The target was an ArnR1-like winged helix-turn-helix domain-containing protein from Nitrososphaerota, possibly represented here by a single domain. The binder was a nanobody (VHH) of 122 residues.

Target sequence: MKPYRSRLKIVLDILTAISEESGKVSKILLYANLSYDRLMKYLNELLEKGLIEEEMGEYRLTEKGYRFLEELRRAEKLAEAFGFKF

Starting nanobody: EVQLQASGGGFVQPGGSLRLSCAASGSISYFAEIGWFRQAPGKEREFVSAISTGSDGDSYYADSVKGRFTISRDNSKNTVYLQMNSLRAEDTATYYCAPLTPRYYEGGKAYWGQGTQVTVSS

The site was mostly helical. On the target, it ran from K24, V25 and S26 across Y36, D37 and M40 to L43 and N44, with Y59 on a nearby strand. Residues were numbered sequentially along each chain, without an antibody numbering scheme, and every mutation was in the binder. All structures and outcomes here came from computation, and no affinity was measured.

## S55R and T101D

S55 in CDR2 had no stable contact, while T101 in CDR3 grazed target Y36, M40 and Y59. With S55R and T101D, predicted affinity improved, and this variant became the best design so far.

R55 stayed free, but D101 hydrogen-bonded to target Y59. Binder R103 also engaged target E54 and Y59, and binder R45 formed a salt bridge with target D37. A carboxylate is a good acceptor for a tyrosine hydroxyl, which may have helped, though neither mutation was tested alone.

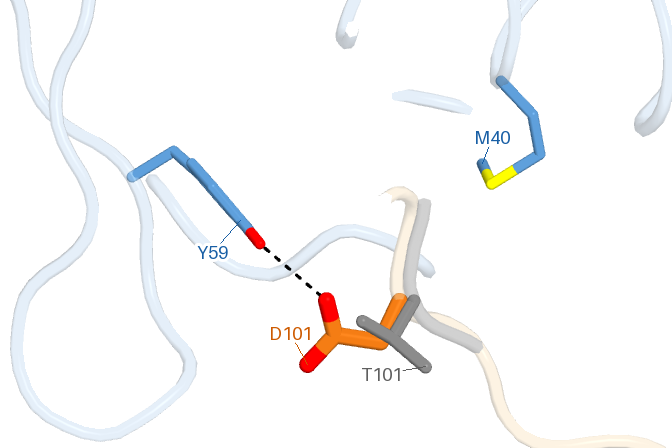
T101D beside target M40 and Y59, with the old side chain in gray, the new one in orange and the target's residues in blue. Throughout, dashed lines are the polar contacts of just the one model drawn; some don't hold up in repeat predictions, and the text doesn't count them.

## D56N and D58S

Both CDR2 aspartates formed salt bridges with target K24. Introducing D56N and D58S left predicted binding about the same, and the pair was not kept.

Neither replacement held a contact, and binder Y60 and W112 lost hydrogen bonds to target K24 and D37, respectively. The salt bridges apparently contributed little, perhaps because water competes well for an exposed lysine.

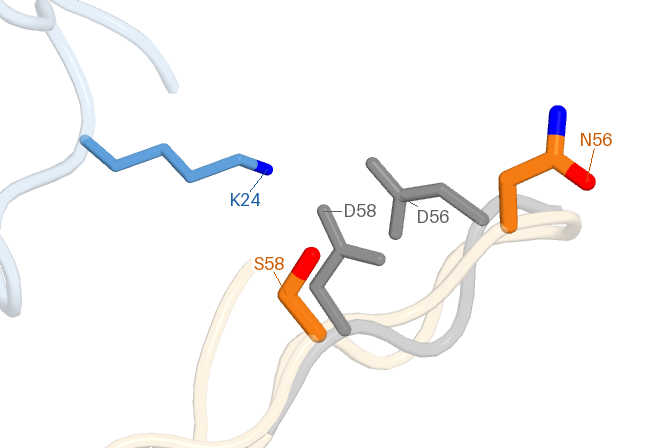
D56N and D58S with target K24.

## D58Y and L100I

D58 paired with target K24, and L100 in CDR3 lay against target V25, S26 and Y36. The D58Y/L100I variant showed poorer predicted binding and was dropped.

Y58 rested against K24, while I100 kept V25 and Y36 but lost S26. Binder R45, S52 and Y60 also lost polar contacts. Since the charge at 58 had seemed dispensable, the likelier causes were tyrosine's bulk or isoleucine's branching close to the backbone.

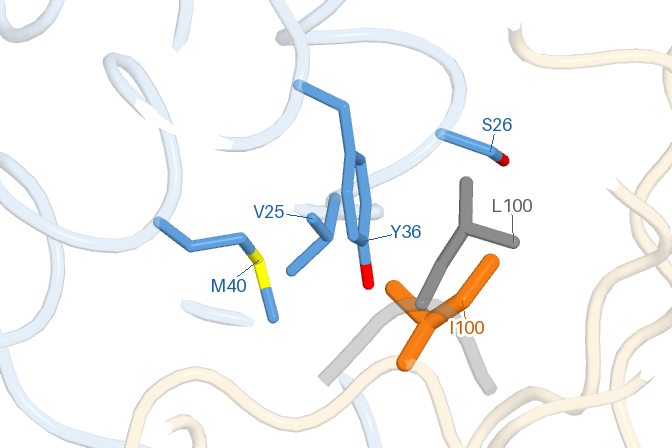
L100I among target V25, S26, Y36 and M40.

## P99V and Y105F

In CDR3, the P99 backbone hydrogen-bonded to target Y36. Y105 lay across target Y36, D37, M40 and K41 and hydrogen-bonded to D37. Modelled binding with P99V and Y105F worsened.

V99 made no lasting contact, F105 kept only M40, and several contacts changed elsewhere, including gains in the binder framework. Removing both the tyrosine hydroxyl and proline's backbone constraint may have let the loop slip.

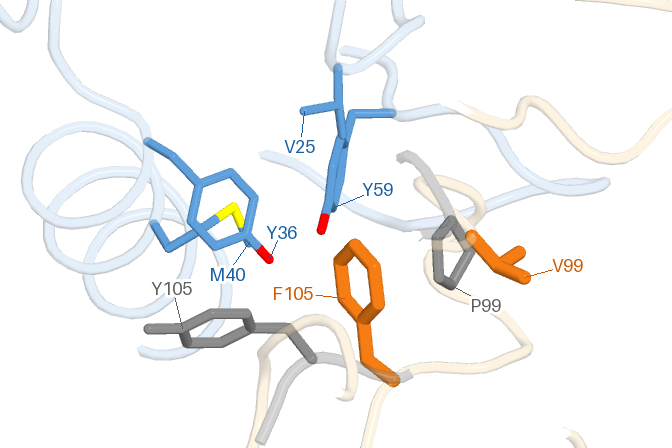
Y105F and P99V with target V25, Y36, M40 and Y59, the old binder superimposed on the new pose.

## A50H and L100V

A50 in CDR2 just brushed target S26, and L100 covered target V25, S26 and Y36. According to the prediction, the A50H/L100V variant bound far worse than the best design so far.

It could not be placed reliably on the target, leaving no contacts to interpret. Histidine may have crowded S26, or valine may have been too short to replace leucine.

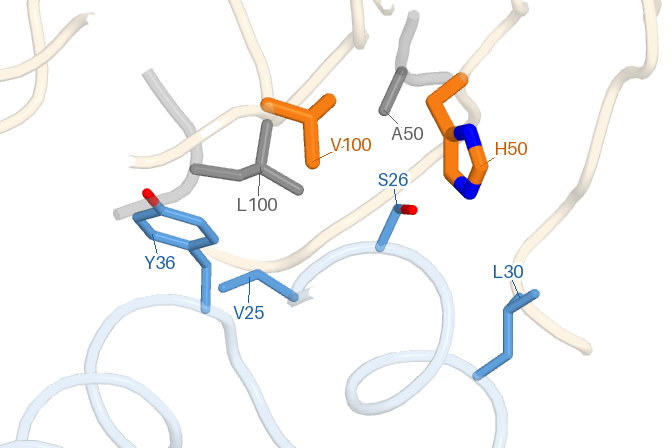
L100V and A50H with target V25, S26, L30 and Y36.

## S29T and D101N

S29 in CDR1 had no persistent contact, and D101 hydrogen-bonded to target Y59. With S29T and D101N, computed affinity worsened.

T29 remained free, and N101 only grazed target Y36, M40 and Y59. Binder R103 and Y111 lost their hydrogen bonds to target Y59 and Y36, respectively. The neutral amide may have supported this polar network less well than the carboxylate.

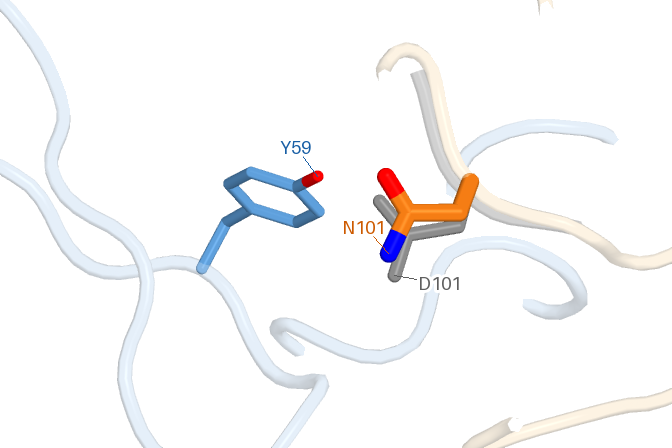
D101N beside target Y59.

## P102L and E106L

In CDR3, P102 sat against target M40, L43, L47 and Y59, with a backbone hydrogen bond to N44. E106 had no stable partner. Together, P102L and E106L tightened predicted binding. This variant, which retained R55 and D101, became the best design so far.

L102 packed against target M40, L43 and N44, L106 reached N44 too, and binder E33 gained contact with target K24. The D101 hydrogen bond, the R45 salt bridge and R103's packing on target E54 all disappeared. Nonpolar coverage of this helix plausibly outweighed those losses, although the two leucines' contributions could not be separated.

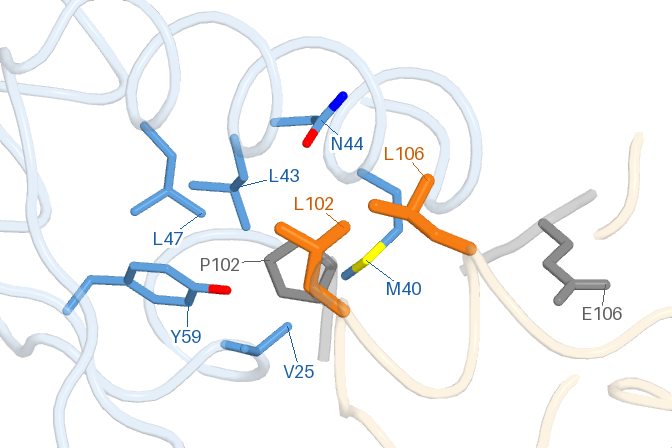
P102L and E106L with target V25, M40, L43, N44, L47 and Y59.

## S52A and Y105G

S52 in CDR2 lightly touched target K24. Y105 covered target Y36, D37 and M40 and hydrogen-bonded to D37. The S52A/Y105G variant showed much poorer predicted binding.

A52 held no contact, and G105 only skimmed the tyrosine's former partners. Despite small gains elsewhere, binder D58, L102 and Y111 lost contacts with target K24, L43 and Y36, respectively. Removing the ring probably left a gap and loosened CDR3.

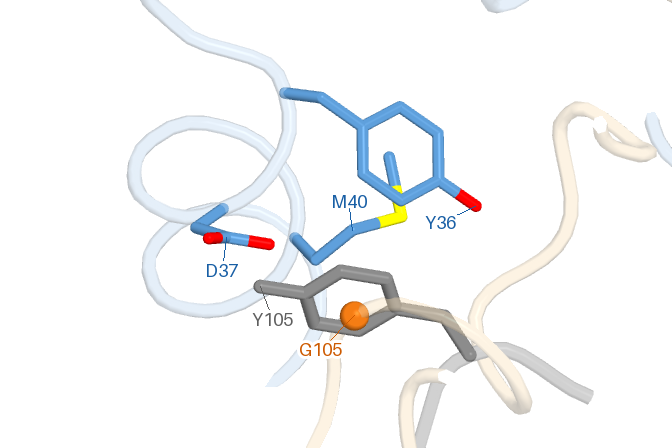
Y105G with target Y36, D37 and M40, the old binder superimposed on the new pose.

## D56Y and L100D

D56 formed a salt bridge with target K24, while L100 rested on target V25, S26 and Y36. Predicted binding with D56Y and L100D worsened sharply.

No dependable pose emerged. Losing the charge at 56 had been tolerated earlier, so the likelier problem was the cost of burying a carboxylate against valine and tyrosine, though Y56 could have contributed.

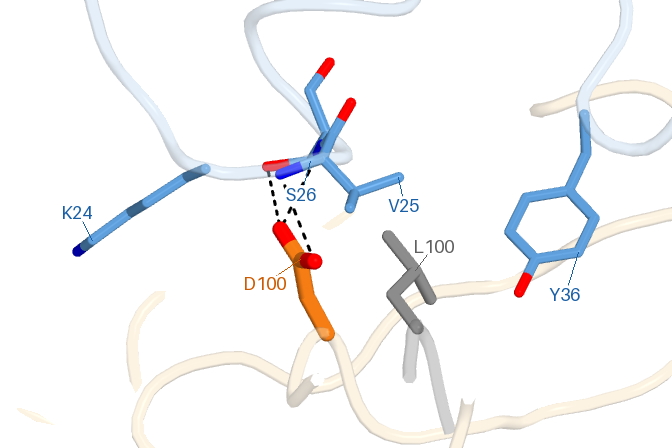
L100D with target K24, V25, S26 and Y36.

## Y105S and L106A

Y105 spanned target Y36, D37 and M40, and L106 lay on target N44. The prediction put the Y105S/L106A variant far below the best design so far.

S105 kept only M40, A106 had no steady partner, and binder L102 lost target L43. Both small side chains probably left the helix underpacked, and serine's hydroxyl did not reproduce the tyrosine's hydrogen bond to D37.

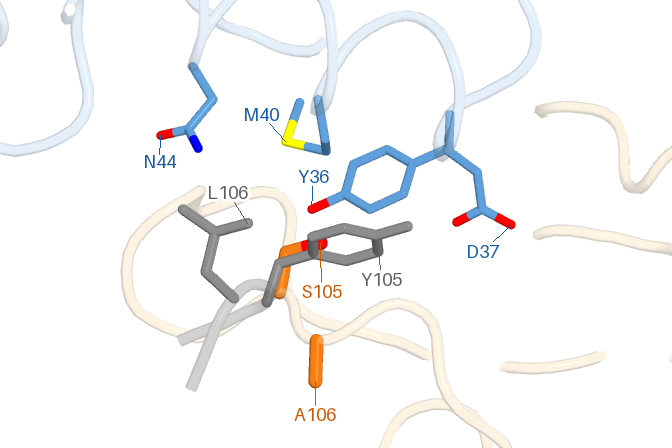
Y105S and L106A with target Y36, D37, M40 and N44.

## D58E and L102I

D58 paired with target K24, and L102 contacted target M40, L43 and N44. With D58E and L102I, predicted affinity worsened.

E58 preserved the salt bridge, and I102 kept all three partners while adding target L47. The contacts therefore did not explain the decline, although isoleucine's branching might have strained the loop.

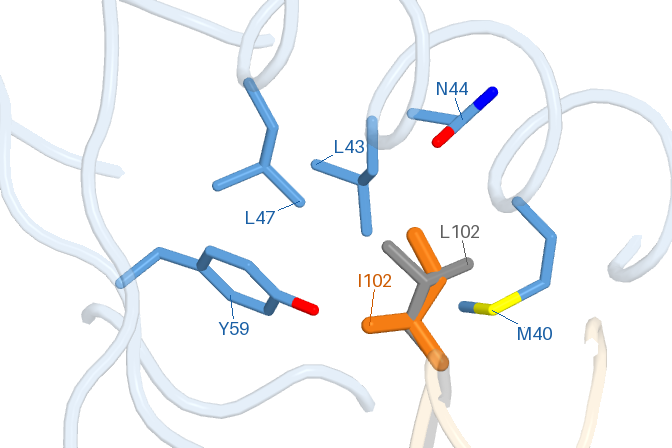
L102I with target M40, L43, N44, L47 and Y59.

## E33V and R103H

E33 in CDR1 lay against target K24 and hydrogen-bonded to the backbone of target V25 and S26, as well as the S26 side chain. R103 in CDR3 no longer had a stable contact. Introducing E33V and R103H greatly loosened predicted binding.

The model found no convincing pose. Valine's side chain cannot accept hydrogen bonds, so losing the glutamate's anchoring was the likelier cause, though it was not isolated.

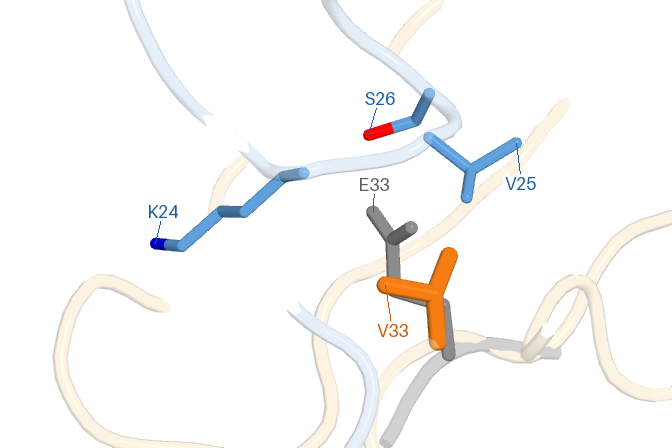
E33V with target K24, V25 and S26.

## L100K and L102F

L100 covered target V25, S26 and Y36, and L102 covered target M40, L43 and N44. The L100K/L102F variant showed much poorer predicted binding.

Its placement was too uncertain to assign contacts. Lysine would have brought a charge into a largely nonpolar spot near target K24, and phenylalanine may have been too bulky.

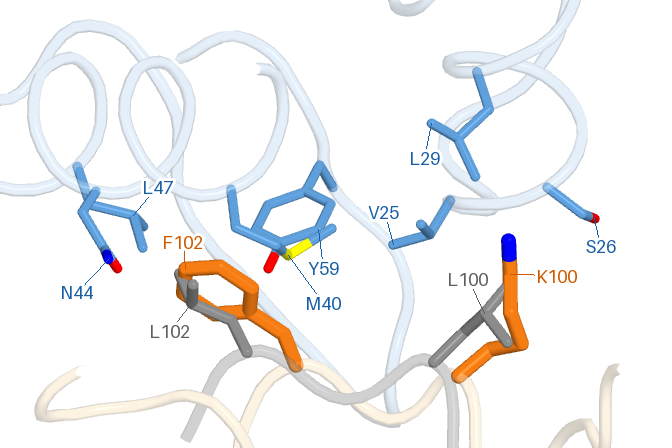
L102F and L100K with target V25, S26, L29, M40, N44, L47 and Y59.

## D101S and L102F

By this point D101 only brushed target Y36, while L102 sat on target M40, L43 and N44. Computed binding with D101S and L102F worsened greatly.

S101 hydrogen-bonded to target E54. F102 kept M40 and N44, traded L43 for L47 and made a backbone hydrogen bond to target Y59. Binder L100 lost target Y36, and binder D58 lost its salt bridge. The ring may have displaced the loop at a cost the new bonds could not repay.

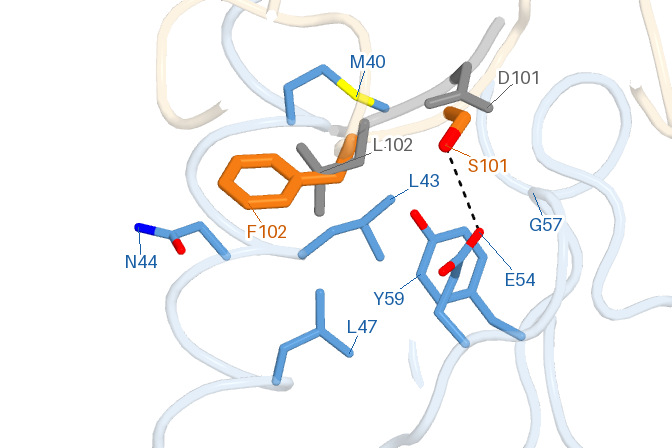
L102F and D101S with target M40, L43, N44, L47, E54, G57 and Y59.

## S52G and D58E

S52 grazed target K24, and D58 formed a salt bridge with it. According to the prediction, the S52G/D58E variant bound about as well as the best design so far, which stayed in place.

Neither new residue held a contact. Binder Y60 gained target L30, and binder P99 lost its hydrogen bond to target Y36. The salt bridge again looked dispensable, and the tolerance of D58E here pointed toward L102I as the cause of the earlier decline.

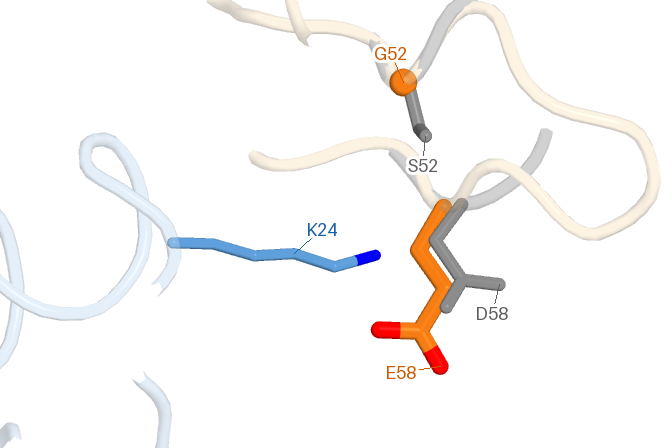
D58E and S52G with target K24.

## P99Y and Y111R

Both CDR3 residues hydrogen-bonded to target Y36, P99 through its backbone, and Y111 also packed against it. With P99Y and Y111R, predicted affinity fell steeply.

No reliable pose was obtained. Adding bulk at 99 while removing the ring at 111 may have disrupted the fit around Y36.

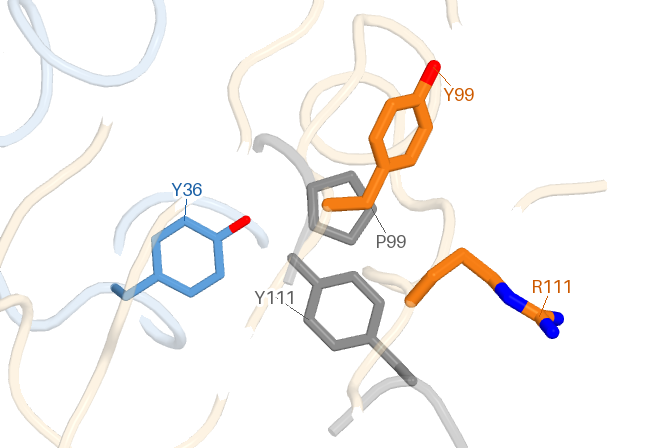
Y111R and P99Y with target Y36, the variant superimposed on the earlier design's pose.

## S52Y and Y105K

S52 made slight contact with target K24, and Y105 lay over target Y36, D37 and M40. Together, S52Y and Y105K greatly weakened predicted binding.

Y52 packed against K24 and hydrogen-bonded to target E58, but K105 kept only M40 and formed no salt bridge with D37. A few contacts appeared elsewhere, while binder Y111 lost Y36 and binder E33 lost its packing on K24. A flexible lysine seemed a poor substitute for the broad tyrosine ring.

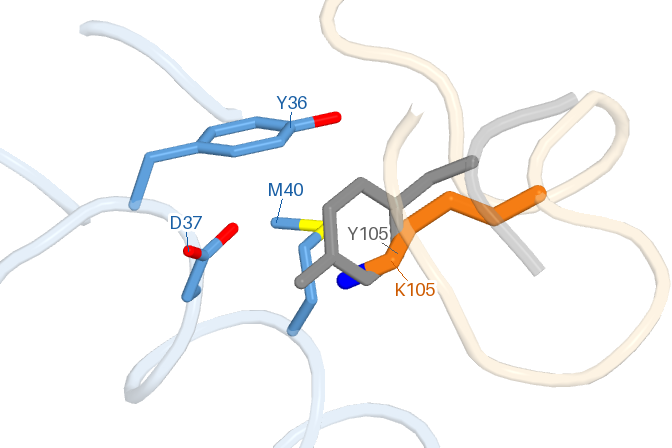
Y105K with target Y36, D37 and M40.

## P99G and L102A

The P99 backbone hydrogen-bonded to target Y36, and L102 packed against target M40, L43 and N44. The P99G/L102A variant showed much poorer predicted binding.

G99 kept its hydrogen bond. A102 retained only L43 and added a backbone hydrogen bond to target Y59. Binder Y111 lost Y36, and binder D101 came close to the like-charged target E54. Reduced packing and a floppier loop probably outweighed small gains in the framework.

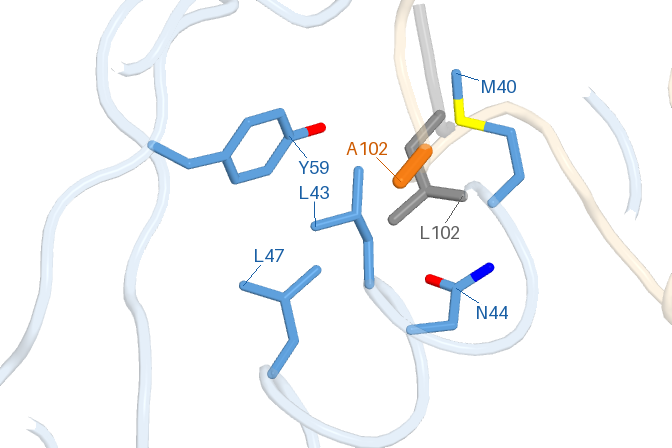
L102A with target M40, L43, N44, L47 and Y59.

## Overall best design

The best design carried S55R, T101D, P102L and E106L. It was predicted to bind better than the starting nanobody, with a confidently modelled interface.

Final sequence: EVQLQASGGGFVQPGGSLRLSCAASGSISYFAEIGWFRQAPGKEREFVSAISTGRDGDSYYADSVKGRFTISRDNSKNTVYLQMNSLRAEDTATYYCAPLDLRYYLGGKAYWGQGTQVTVSS

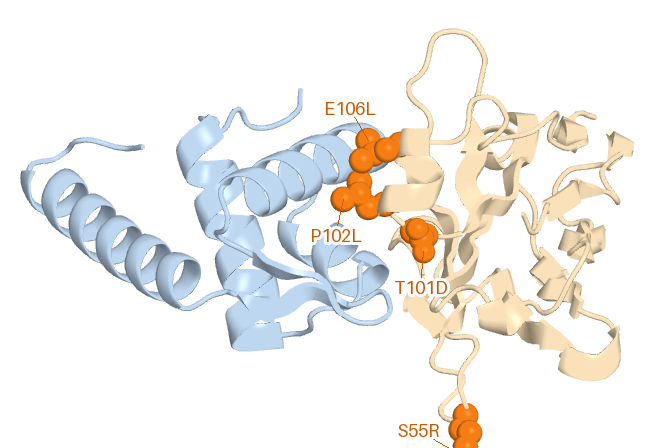
The whole final complex, with the target in pale blue, the binder in pale orange and side chains that differ from the start as orange spheres.

## What the target wanted

The predictions favored close, mostly nonpolar CDR3 packing: leucine at 100 against target V25, S26 and Y36, and leucines at 102 and 106 along target M40, L43 and N44. Tyrosine at 105 supplied both a broad ring and a hydrogen bond to target D37. Binder P99 and Y111 surrounded target Y36, together with the unmutated framework residues F37 and W112. Binder E33 provided a polar anchor at target V25 and S26.

The CDR2 salt bridges to target K24 appeared optional, and R55 made no steady contact. D101 lost its hydrogen bond in the final design, but variants replacing it still fared worse.

The predictions disfavored charge or beta-branching at 100, smaller, beta-branched or aromatic replacements for L102, and every tested replacement of E33, P99, Y105 or Y111. Because mutations always came in pairs, these preferences remained inferences, best supported at 99, 100, 102 and 105, where several different substitutions all accompanied poorer predicted binding.